User: Which surface of this bacterial HMA domain-containing protein does my antibody Fv cover?

Target: MLKSIGLEVVGGQRLTCEGCEQRVERLLKTLQGIRQVRAQARNQLIEVLYDAALVEAKAITERLGEIGYHTRVGSST

Starting Fv: VH: EVQLQQSGAELVRPGASVKLSCTASGFTFTNATMHWVKQRPEQGLEWIGRIDIVDGKTRYAPKFQDKATITADTSSNTAYLQLSSLTSEDTAVYYCTRSKINGAWILDYWGQGTTLTVSS VL: DIQMTQTTSSLSASLGDRVTISCRASQDIRGAVNWYQQKPDGTVKLLIYYASSLQSGVPSRFSGSGSGTDYSLTISNLEQEDIATYFCQQIYDDPWTFGGGTKVEIK

Computed backbone of the complex, before any changes:
Amino acid sequence: MLKSIGLEVVGGQRLTCEGCEQRVERLLKTLQGIRQVRAQARNQLIEVLYDAALVEAKAITERLGEIGYHTRVGSST
Amino acid sequence: EVQLQQSGAELVRPGASVKLSCTASGFTFTNATMHWVKQRPEQGLEWIGRIDIVDGKTRYAPKFQDKATITADTSSNTAYLQLSSLTSEDTAVYYCTRSKINGAWILDYWGQGTTLTVSS
Amino acid sequence: DIQMTQTTSSLSASLGDRVTISCRASQDIRGAVNWYQQKPDGTVKLLIYYASSLQSGVPSRFSGSGSGTDYSLTISNLEQEDIATYFCQQIYDDPWTFGGGTKVEIK
């Protein structure tokens, strides 16, 4: 089952540049079940399209934590 | 309420360029991705590309890479589609549509469409 | 590019009928499919996203199903306002692509 989640970067380490965005995108794509990732430093948002049968949202947030990014589920507008 | 208001019909000659517009209201424009879609009666719908409004990054379908240029103006909440070197194959209805935060892969609101006719 | 095929270009049905519209992807797309309705006046609306999730405000007579390469949109009780052309779209990989559309008419 395909799902999407928006994660807001919180805590001390922030997305600061296009290189950081690309690093996060490449990192998350190494998880089985990740389809697409968009990381945006301007709004500190990481959006992930994933197959919930292959990966849980917790695994996504834990992978980000491994490189120092703390996240919470963001609100939509 | 979310609205995407597109510019009016265009009649242009082959070889010219045209710039179509799509003005957004009812949502925070910088939280959106704006997409353009081409429709010809016998070809159905074709995704042209998108622009992430927050940072201006674009992505195009390969077929449109050398045909289309997507831009946006955050001061007027307007996205643009410029089409160059027009031919009869560019005669179509063009839609703008958006996706939002937590729905980046979902085209949830569409403009009314703009008819472009390329005629000698 | 992933091709999306709707082999039925038009169909006619009676009011109250159950109508099923099919869409086939050229490869496994793991449910990464959306469905859109285009009314005769050109108005386009999202109906179903991620194969089976119903968009807010869409009547519950619409449903989506499928997996792998084969997906469908079902209208359980066809109404006059459902006269439209229906498009599937894959969002699995760039570039996003649409099916050719299936026009539904009342006979």
């Amino acid at each position: 089952m395909l799902k999407s989640i928006g994660l807001e970067v919180v805590g001390g380490q922030r997305l600061t540049c296009e290189g950081c965005e690309q690093r996060v995108e490449r990192l998350l794509k190494t998880l089985q079940g990740i389809r697409q990732v968009r990381a945006q430093a301007r709004n500190q948002l990481i959006e992930v399209l994933y197959d919930a049968a292959l990966v849980e949202a917790k695994a996504i947030t834990e992978r980000l934590g491994e490189i120092g990014y703390h996240t919470r589920v963001g609100s939509s507008t | 309420e979310v609205q995407l208001q597109q510019s009016g019909a265009e009649l242009v000659r082959p070889g010219a360029s045209v710039k179509l517009s799509c003005t957004a209201s009812g949502f925070t424009f910088t939280n959106a991705t704006m997409h353009w879609v081409k429709q010809r009666p016998e070809q159905g719908l074709e995704w042209i590309g998108r622009i992430d409004i927050v940072d201006g990054k674009t992505r195009y379908a390969p077929k449109f890479q050398d045909k289309a240029t997507i831009t946006a103006d955050t001061s007027s909440n307007t996205a643009y589609l410029q089409l160059s070197s027009l031919t009869s194959e560019d005669t179509a209805v063009y839609y703008c549509t958006r996706s939002k935060i937590n729905g980046a892969w979902i085209l949830d609101y569409w403009g009314q469409g703009t008819t472009l006719t390329v005629s000698s | 590019d992933i091709q999306m095929t709707q082999t039925t270009s038009s169909l006619s049905a009676s009011l109250g009928d159950r109508v099923t519209i099919s869409c086939r992807a050229s490869q496994d797309i793991r449910g990464a499919v959306n469905w859109y309705q285009q009314k005769p006046d050109g108005t386009v609306k999202l109906l179903i996203y991620y194969a089976s999730s119903l968009q807010s405000g869409v009547p519950s007579r619409f449903s989506g199903s499928g997996s792998g390469t084969d997906y469908s949109l079902t209208i359980s009780n066809l109404e006059q306002e459902d006269i439209a052309t229906y498009f599937c779209q894959q969002i699995y990989d760039d570039p996003w692509t649409f099916g050719g559309g299936t026009k539904v008419e009342i006979k």

Advisor: It covers mainly a β-sheet face, where target L2, L45 and L49 lie among the polar R35, Q36, R38 and E47. Numbering is sequential along each chain. All structures and outcomes here are computed predictions, with no assay behind them.

User: What happens with heavy-chain D55T and K57S plus light-chain D93R?

Advisor: The variant scores below the baseline, our starting design. In CDR-H2, K57 forms a salt bridge with target E21 and rests against E18, while D55 sits near E21's like charge. Light-chain D93 only grazes target Q36. Losing the bridge may outweigh any relief from repulsion, but the variant has no reliable pose to check.

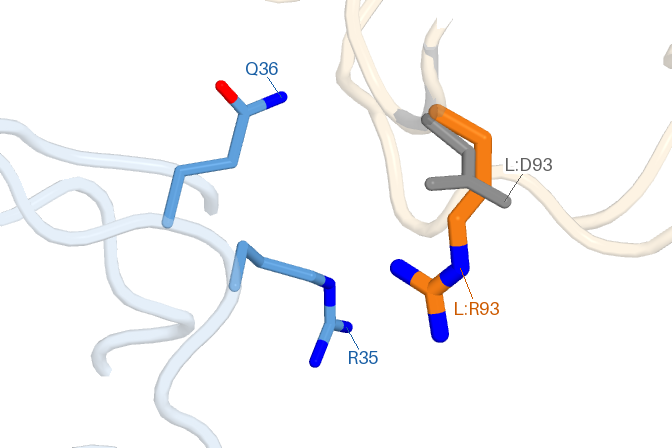
Light-chain D93R near target R35 and Q36, overlaid on the baseline pose, with the old side chain gray, the new orange and target residues blue. The close-ups each come from a single predicted structure, whose polar contacts are dashed; the text goes by what most predictions agree on, which may be fewer bonds.

User: And heavy-chain W105L?

Advisor: Predicted affinity is much lower. This CDR-H3 tryptophan lies across target S4, Q36, E47, V48 and L49, and hydrogen-bonds to Q36. The variant cannot be placed confidently; leucine probably covers too little of the sheet, and its side chain cannot hydrogen-bond.

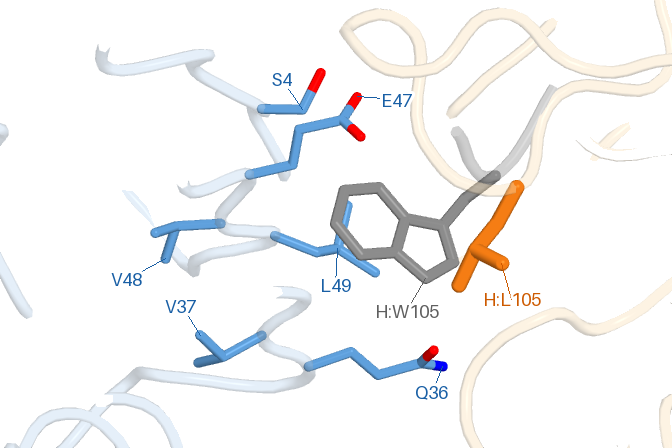
Heavy-chain W105L overlaid on the baseline pose, near target Q36, E47 and L49.

User: What about heavy-chain W105I with light-chain D93N?

Advisor: The pair is predicted to be strongly deleterious. No dependable pose emerges, and the share due to D93N is unknown, but both replacements of W105 suggest that its broad ring matters.

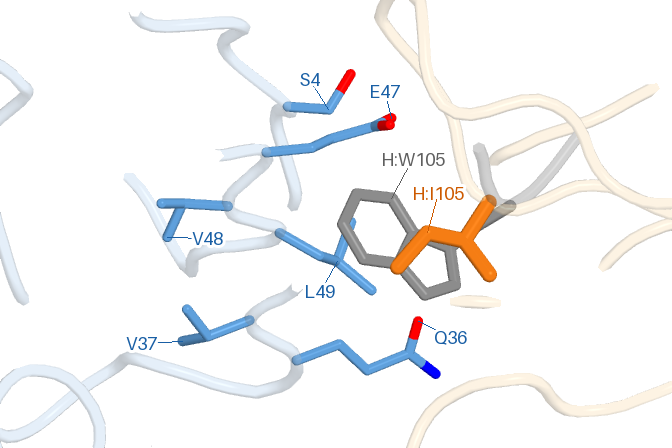
Heavy-chain W105I beside target Q36, E47 and L49.

User: Heavy-chain I101V with light-chain Y50V?

Advisor: Predicted affinity is lower. I101 in CDR-H3 touches target L45, while Y50 in CDR-L2 covers target L2, S4 and L49 and hydrogen-bonds to S4. Both valines are smaller and may leave the leucines exposed, though the variant's placement is uncertain.

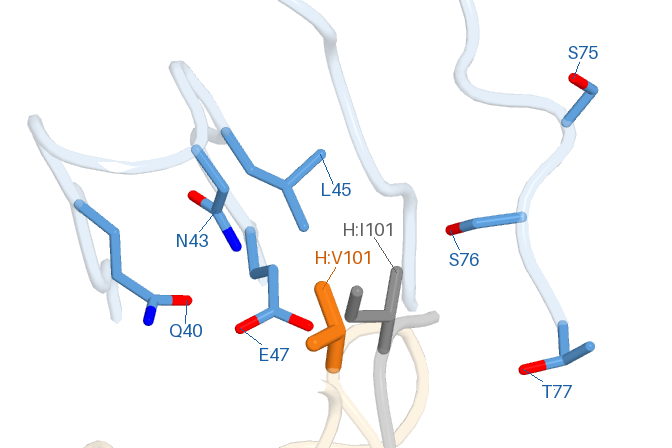
Heavy-chain I101V near target Q40, N43 and L45.

User: How does light-chain Y92S fare?

Advisor: It scores above the baseline and replaces it. The CDR-L3 tyrosine leans on target R35; serine instead hydrogen-bonds to R35 and, through its backbone, to Q36. A small polar residue seems to suit this polar patch. Elsewhere, heavy-chain W105 gains contact with target R38, although light-chain R30 loses its salt bridge to target D51.

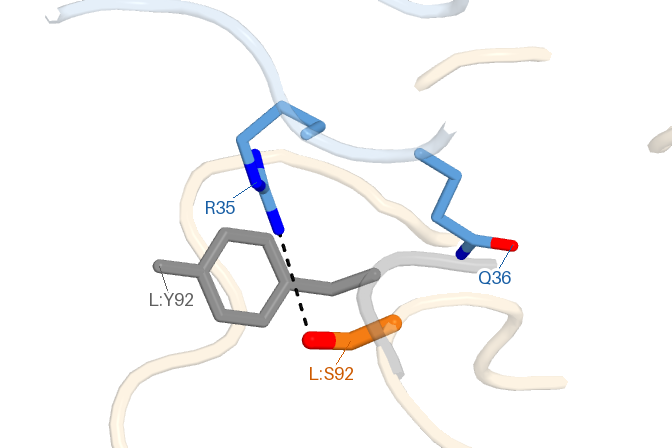
Light-chain Y92S beside target R35 and Q36.

User: And light-chain S92L?

Advisor: It is predicted to be deleterious. Leucine keeps the backbone bond to target Q36 but, like tyrosine, only rests against R35, which suggests that serine's size or hydroxyl is useful. Heavy-chain W105 also loses its hydrogen bond to target Q36.

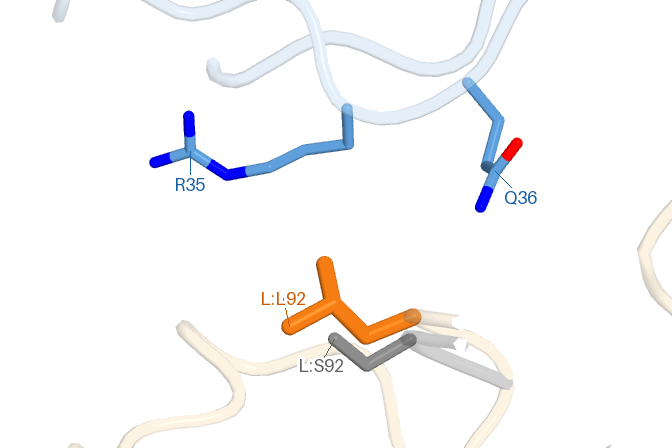
Light-chain S92L beside target R35 and Q36.

User: What does light-chain I91Y do?

Advisor: It scores far below the baseline. I91 bonds to target Q36 through its backbone, which tyrosine could also do in principle. The bulky ring may distort CDR-L3, but no trustworthy pose confirms that.

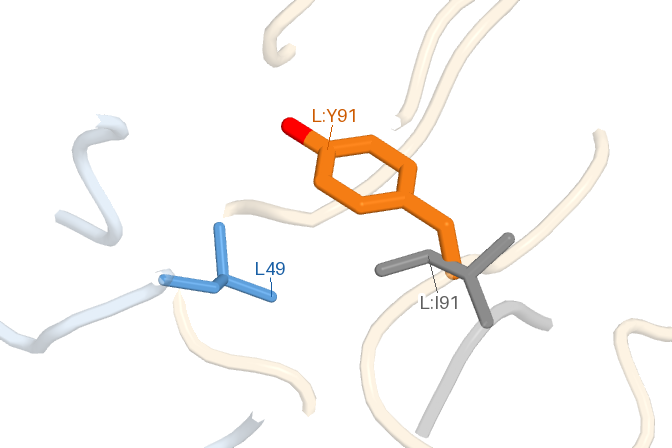
Light-chain I91Y with target L49.

User: Light-chain D93F?

Advisor: Predicted affinity is lower. D93 has no stable target contact in this baseline, and phenylalanine merely brushes target Q36. Heavy-chain N102 loses a backbone bond to target S4, but the local contacts explain little.

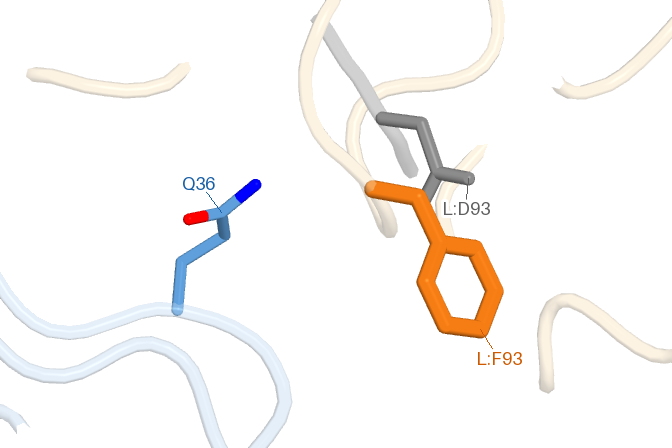
Light-chain D93F near target Q36.

User: What about heavy-chain D55N, N102F and I106R together?

Advisor: Predicted affinity is much higher, and this becomes the baseline. In CDR-H3, N102 hydrogen-bonds to target S4, G6, E47 and S75; phenylalanine instead lies against G6, L45, E47, G74 and S76. Heavy-chain G103 and A104 gain backbone bonds to target E47.

D55N removes a negative charge near target E21 and adds contact with R42. R106 only skims target S4, where I106 had no lasting contact. Ring burial and reduced repulsion are plausible causes, but no mutation can take sole credit.

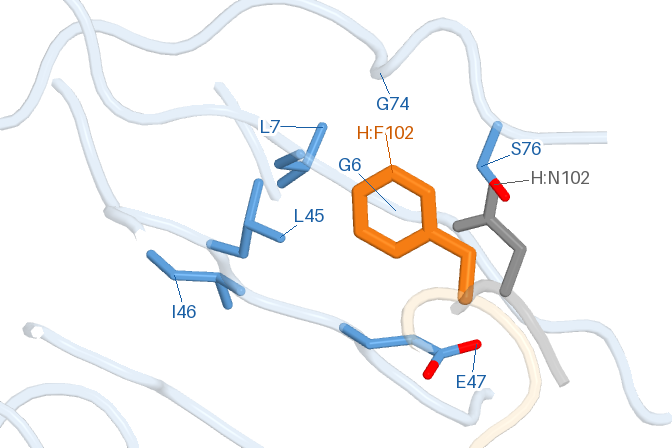
Heavy-chain N102F among target G6, L45, E47, G74 and S76.

User: And heavy-chain V54G, N55K and R106T?

Advisor: This variant falls far below the baseline. K55 trades contact with target R42 for a salt bridge to E21, a bond to A39's backbone and contact with Q40. G54 nearly loses valine's hold on target R42, and T106 gives up the faint touch on target S4. Glycine may loosen CDR-H2; a new salt bridge does not guarantee improvement.

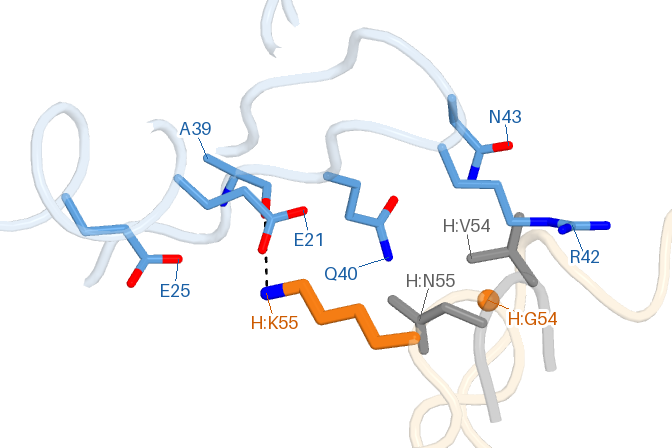
Heavy-chain N55K and V54G near target E21, A39, Q40 and R42.

User: Heavy-chain A104W?

Advisor: The mutation is predicted to be deleterious. Both residues contact target R38 and bond to E47 through their backbone, so the extra bulk finds no new partner. Heavy-chain K100 loses a bond to target T77 while heavy-chain F102 gains one to target E47, leaving the cause unclear.

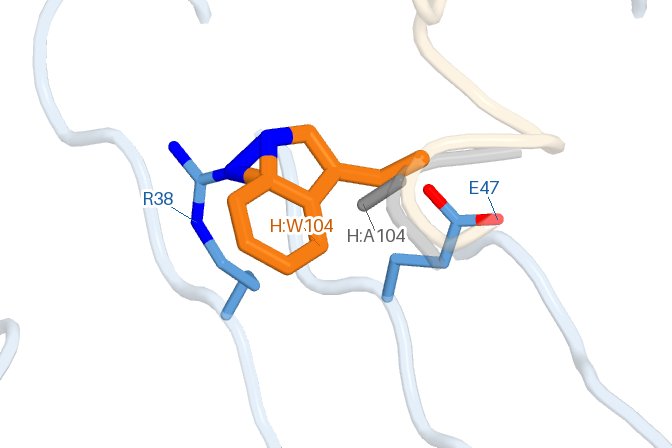
Heavy-chain A104W beside target R38 and E47.

User: How about light-chain A32L and D94S?

Advisor: The pair is predicted to be beneficial and joins the baseline. In CDR-L1, alanine hardly reaches target L2 and R35, whereas leucine settles against R35 and L49, plausibly filling a gap. Heavy-chain I101 gains a backbone bond to target R38, though heavy-chain W105 loses its bond to target Q36. Neither residue at light-chain 94 makes steady contact, but an indirect contribution is possible.

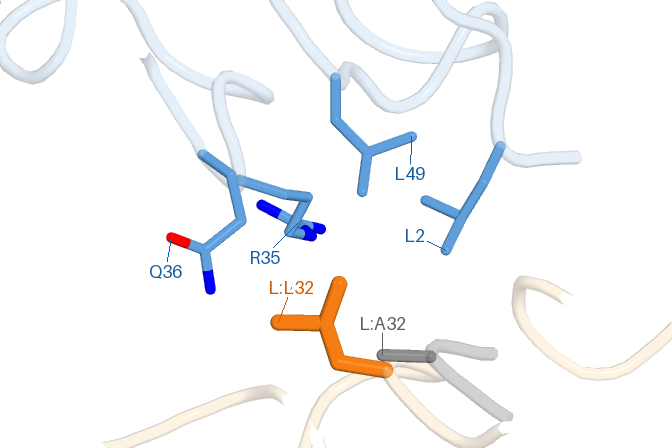
Light-chain A32L near target L2, R35 and L49.

User: Heavy-chain G103N with light-chain G31Y and S92E?

Advisor: Predicted affinity is much lower. Light-chain Y31 reaches target L2 more fully than glycine, and light-chain E92 adds a salt bridge to target R35. However, heavy-chain N103 loses glycine's backbone bond to target E47, and heavy-chain I101 loses its bond to target R38. A side chain at 103 may unsettle CDR-H3, though the effects are not separated.

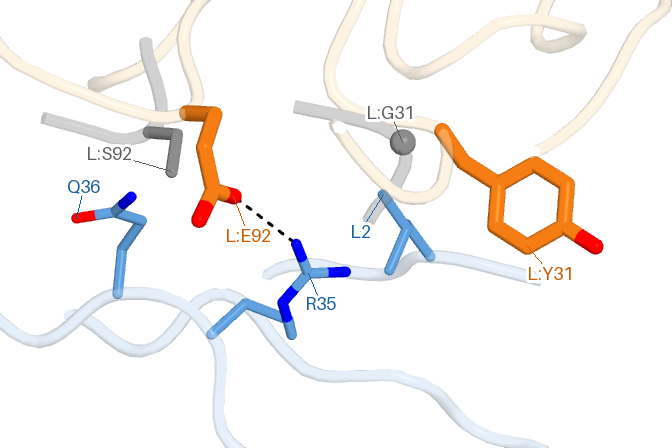
Light-chain S92E and G31Y near target L2, R35 and Q36.

User: What of heavy-chain T33W and A104Q with light-chain Y50I?

Advisor: They are predicted to be strongly deleterious. In the baseline, heavy-chain T33 grazes target R38, heavy-chain A104 sits against it, and light-chain Y50 covers target L2 and L49. Crowding around R38 or losing the tyrosine ring could be responsible, but the variant's pose is unresolved.

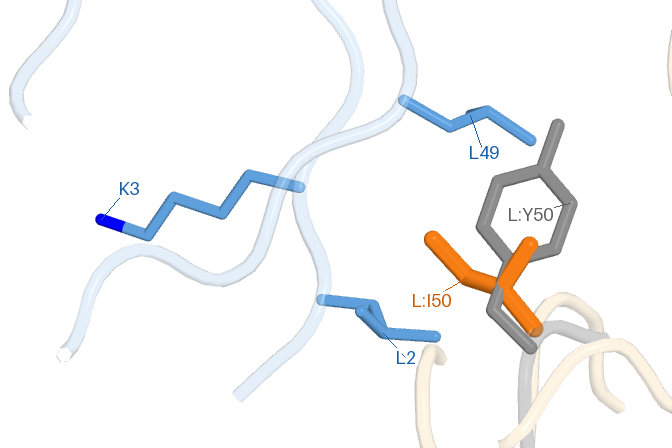
Light-chain Y50I near target L2, K3 and L49.

User: Heavy-chain T33A and F102E?

Advisor: The variant scores far below the baseline. A33 loses only a glancing contact with target R38. E102 gives up all of phenylalanine's packing, making just a backbone bond to target S4, and neighbouring CDR-H3 backbone bonds to target R38 and E47 disappear. A carboxylate probably fits poorly beside the target's nonpolar L45 and acidic E47.

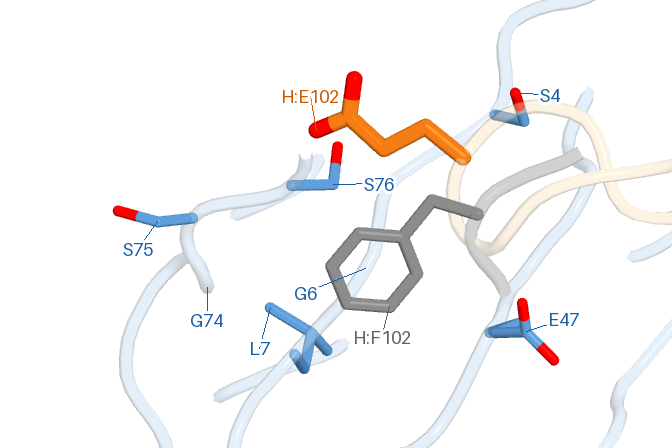
Heavy-chain F102E near target S4, G6, E47 and S76.

User: And light-chain L32I with I91L?

Advisor: Predicted affinity is lower. I32 keeps contact with target L49 but exchanges R35 for Q36, while L91 retains the backbone bond to target Q36. Both mutations preserve size, so side-chain branching seems to matter at one or both positions.

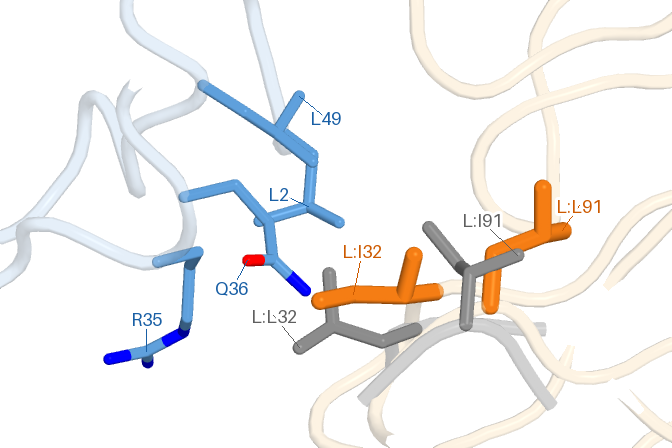
Light-chain L32I and I91L near target R35, Q36 and L49.

User: Which design is best overall?

Advisor: The one carrying heavy-chain D55N, N102F and I106R with light-chain A32L, Y92S and D94S. Its predicted affinity is much higher than the starting design's, and its interface is modelled confidently.

Final Fv: VH: EVQLQQSGAELVRPGASVKLSCTASGFTFTNATMHWVKQRPEQGLEWIGRIDIVNGKTRYAPKFQDKATITADTSSNTAYLQLSSLTSEDTAVYYCTRSKIFGAWRLDYWGQGTTLTVSS VL: DIQMTQTTSSLSASLGDRVTISCRASQDIRGLVNWYQQKPDGTVKLLIYYASSLQSGVPSRFSGSGSGTDYSLTISNLEQEDIATYFCQQISDSPWTFGGGTKVEIK

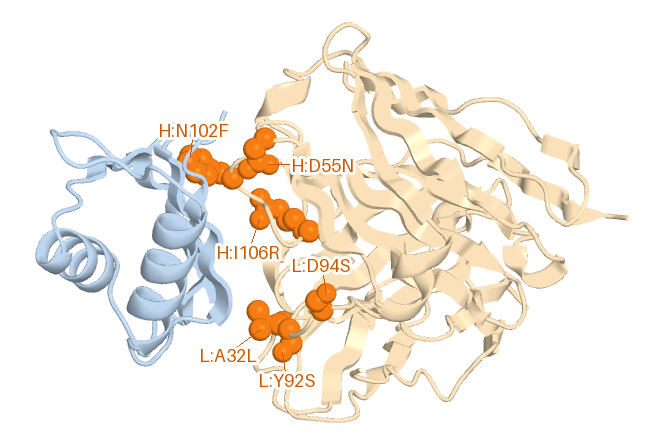
The final complex, with the target pale blue, the binder pale orange and side chains that differ from the start as orange spheres.

User: So what does this target want from a binder?

Advisor: The predictions favor a CDR-H3 that lays aromatic rings on the sheet: heavy-chain F102 by target G6 and L45, and heavy-chain W105 across target Q36, R38 and L49. Between them, small G103 and A104 offer backbone bonds to target E47. Heavy-chain I101 and V54 add aliphatic contact with target L45 and R42, respectively.

On the light chain, they favor L32 and aromatic Y50 around target L49, with I91 and small, polar S92 bonding through their backbones to target Q36.

They disfavor aliphatic replacements for heavy-chain W105 and large rings at heavy-chain 104 or light-chain 91 and 93. Combined mutations also caution against an acid at heavy-chain 102, and against gaining salt bridges while giving up packing or backbone bonds.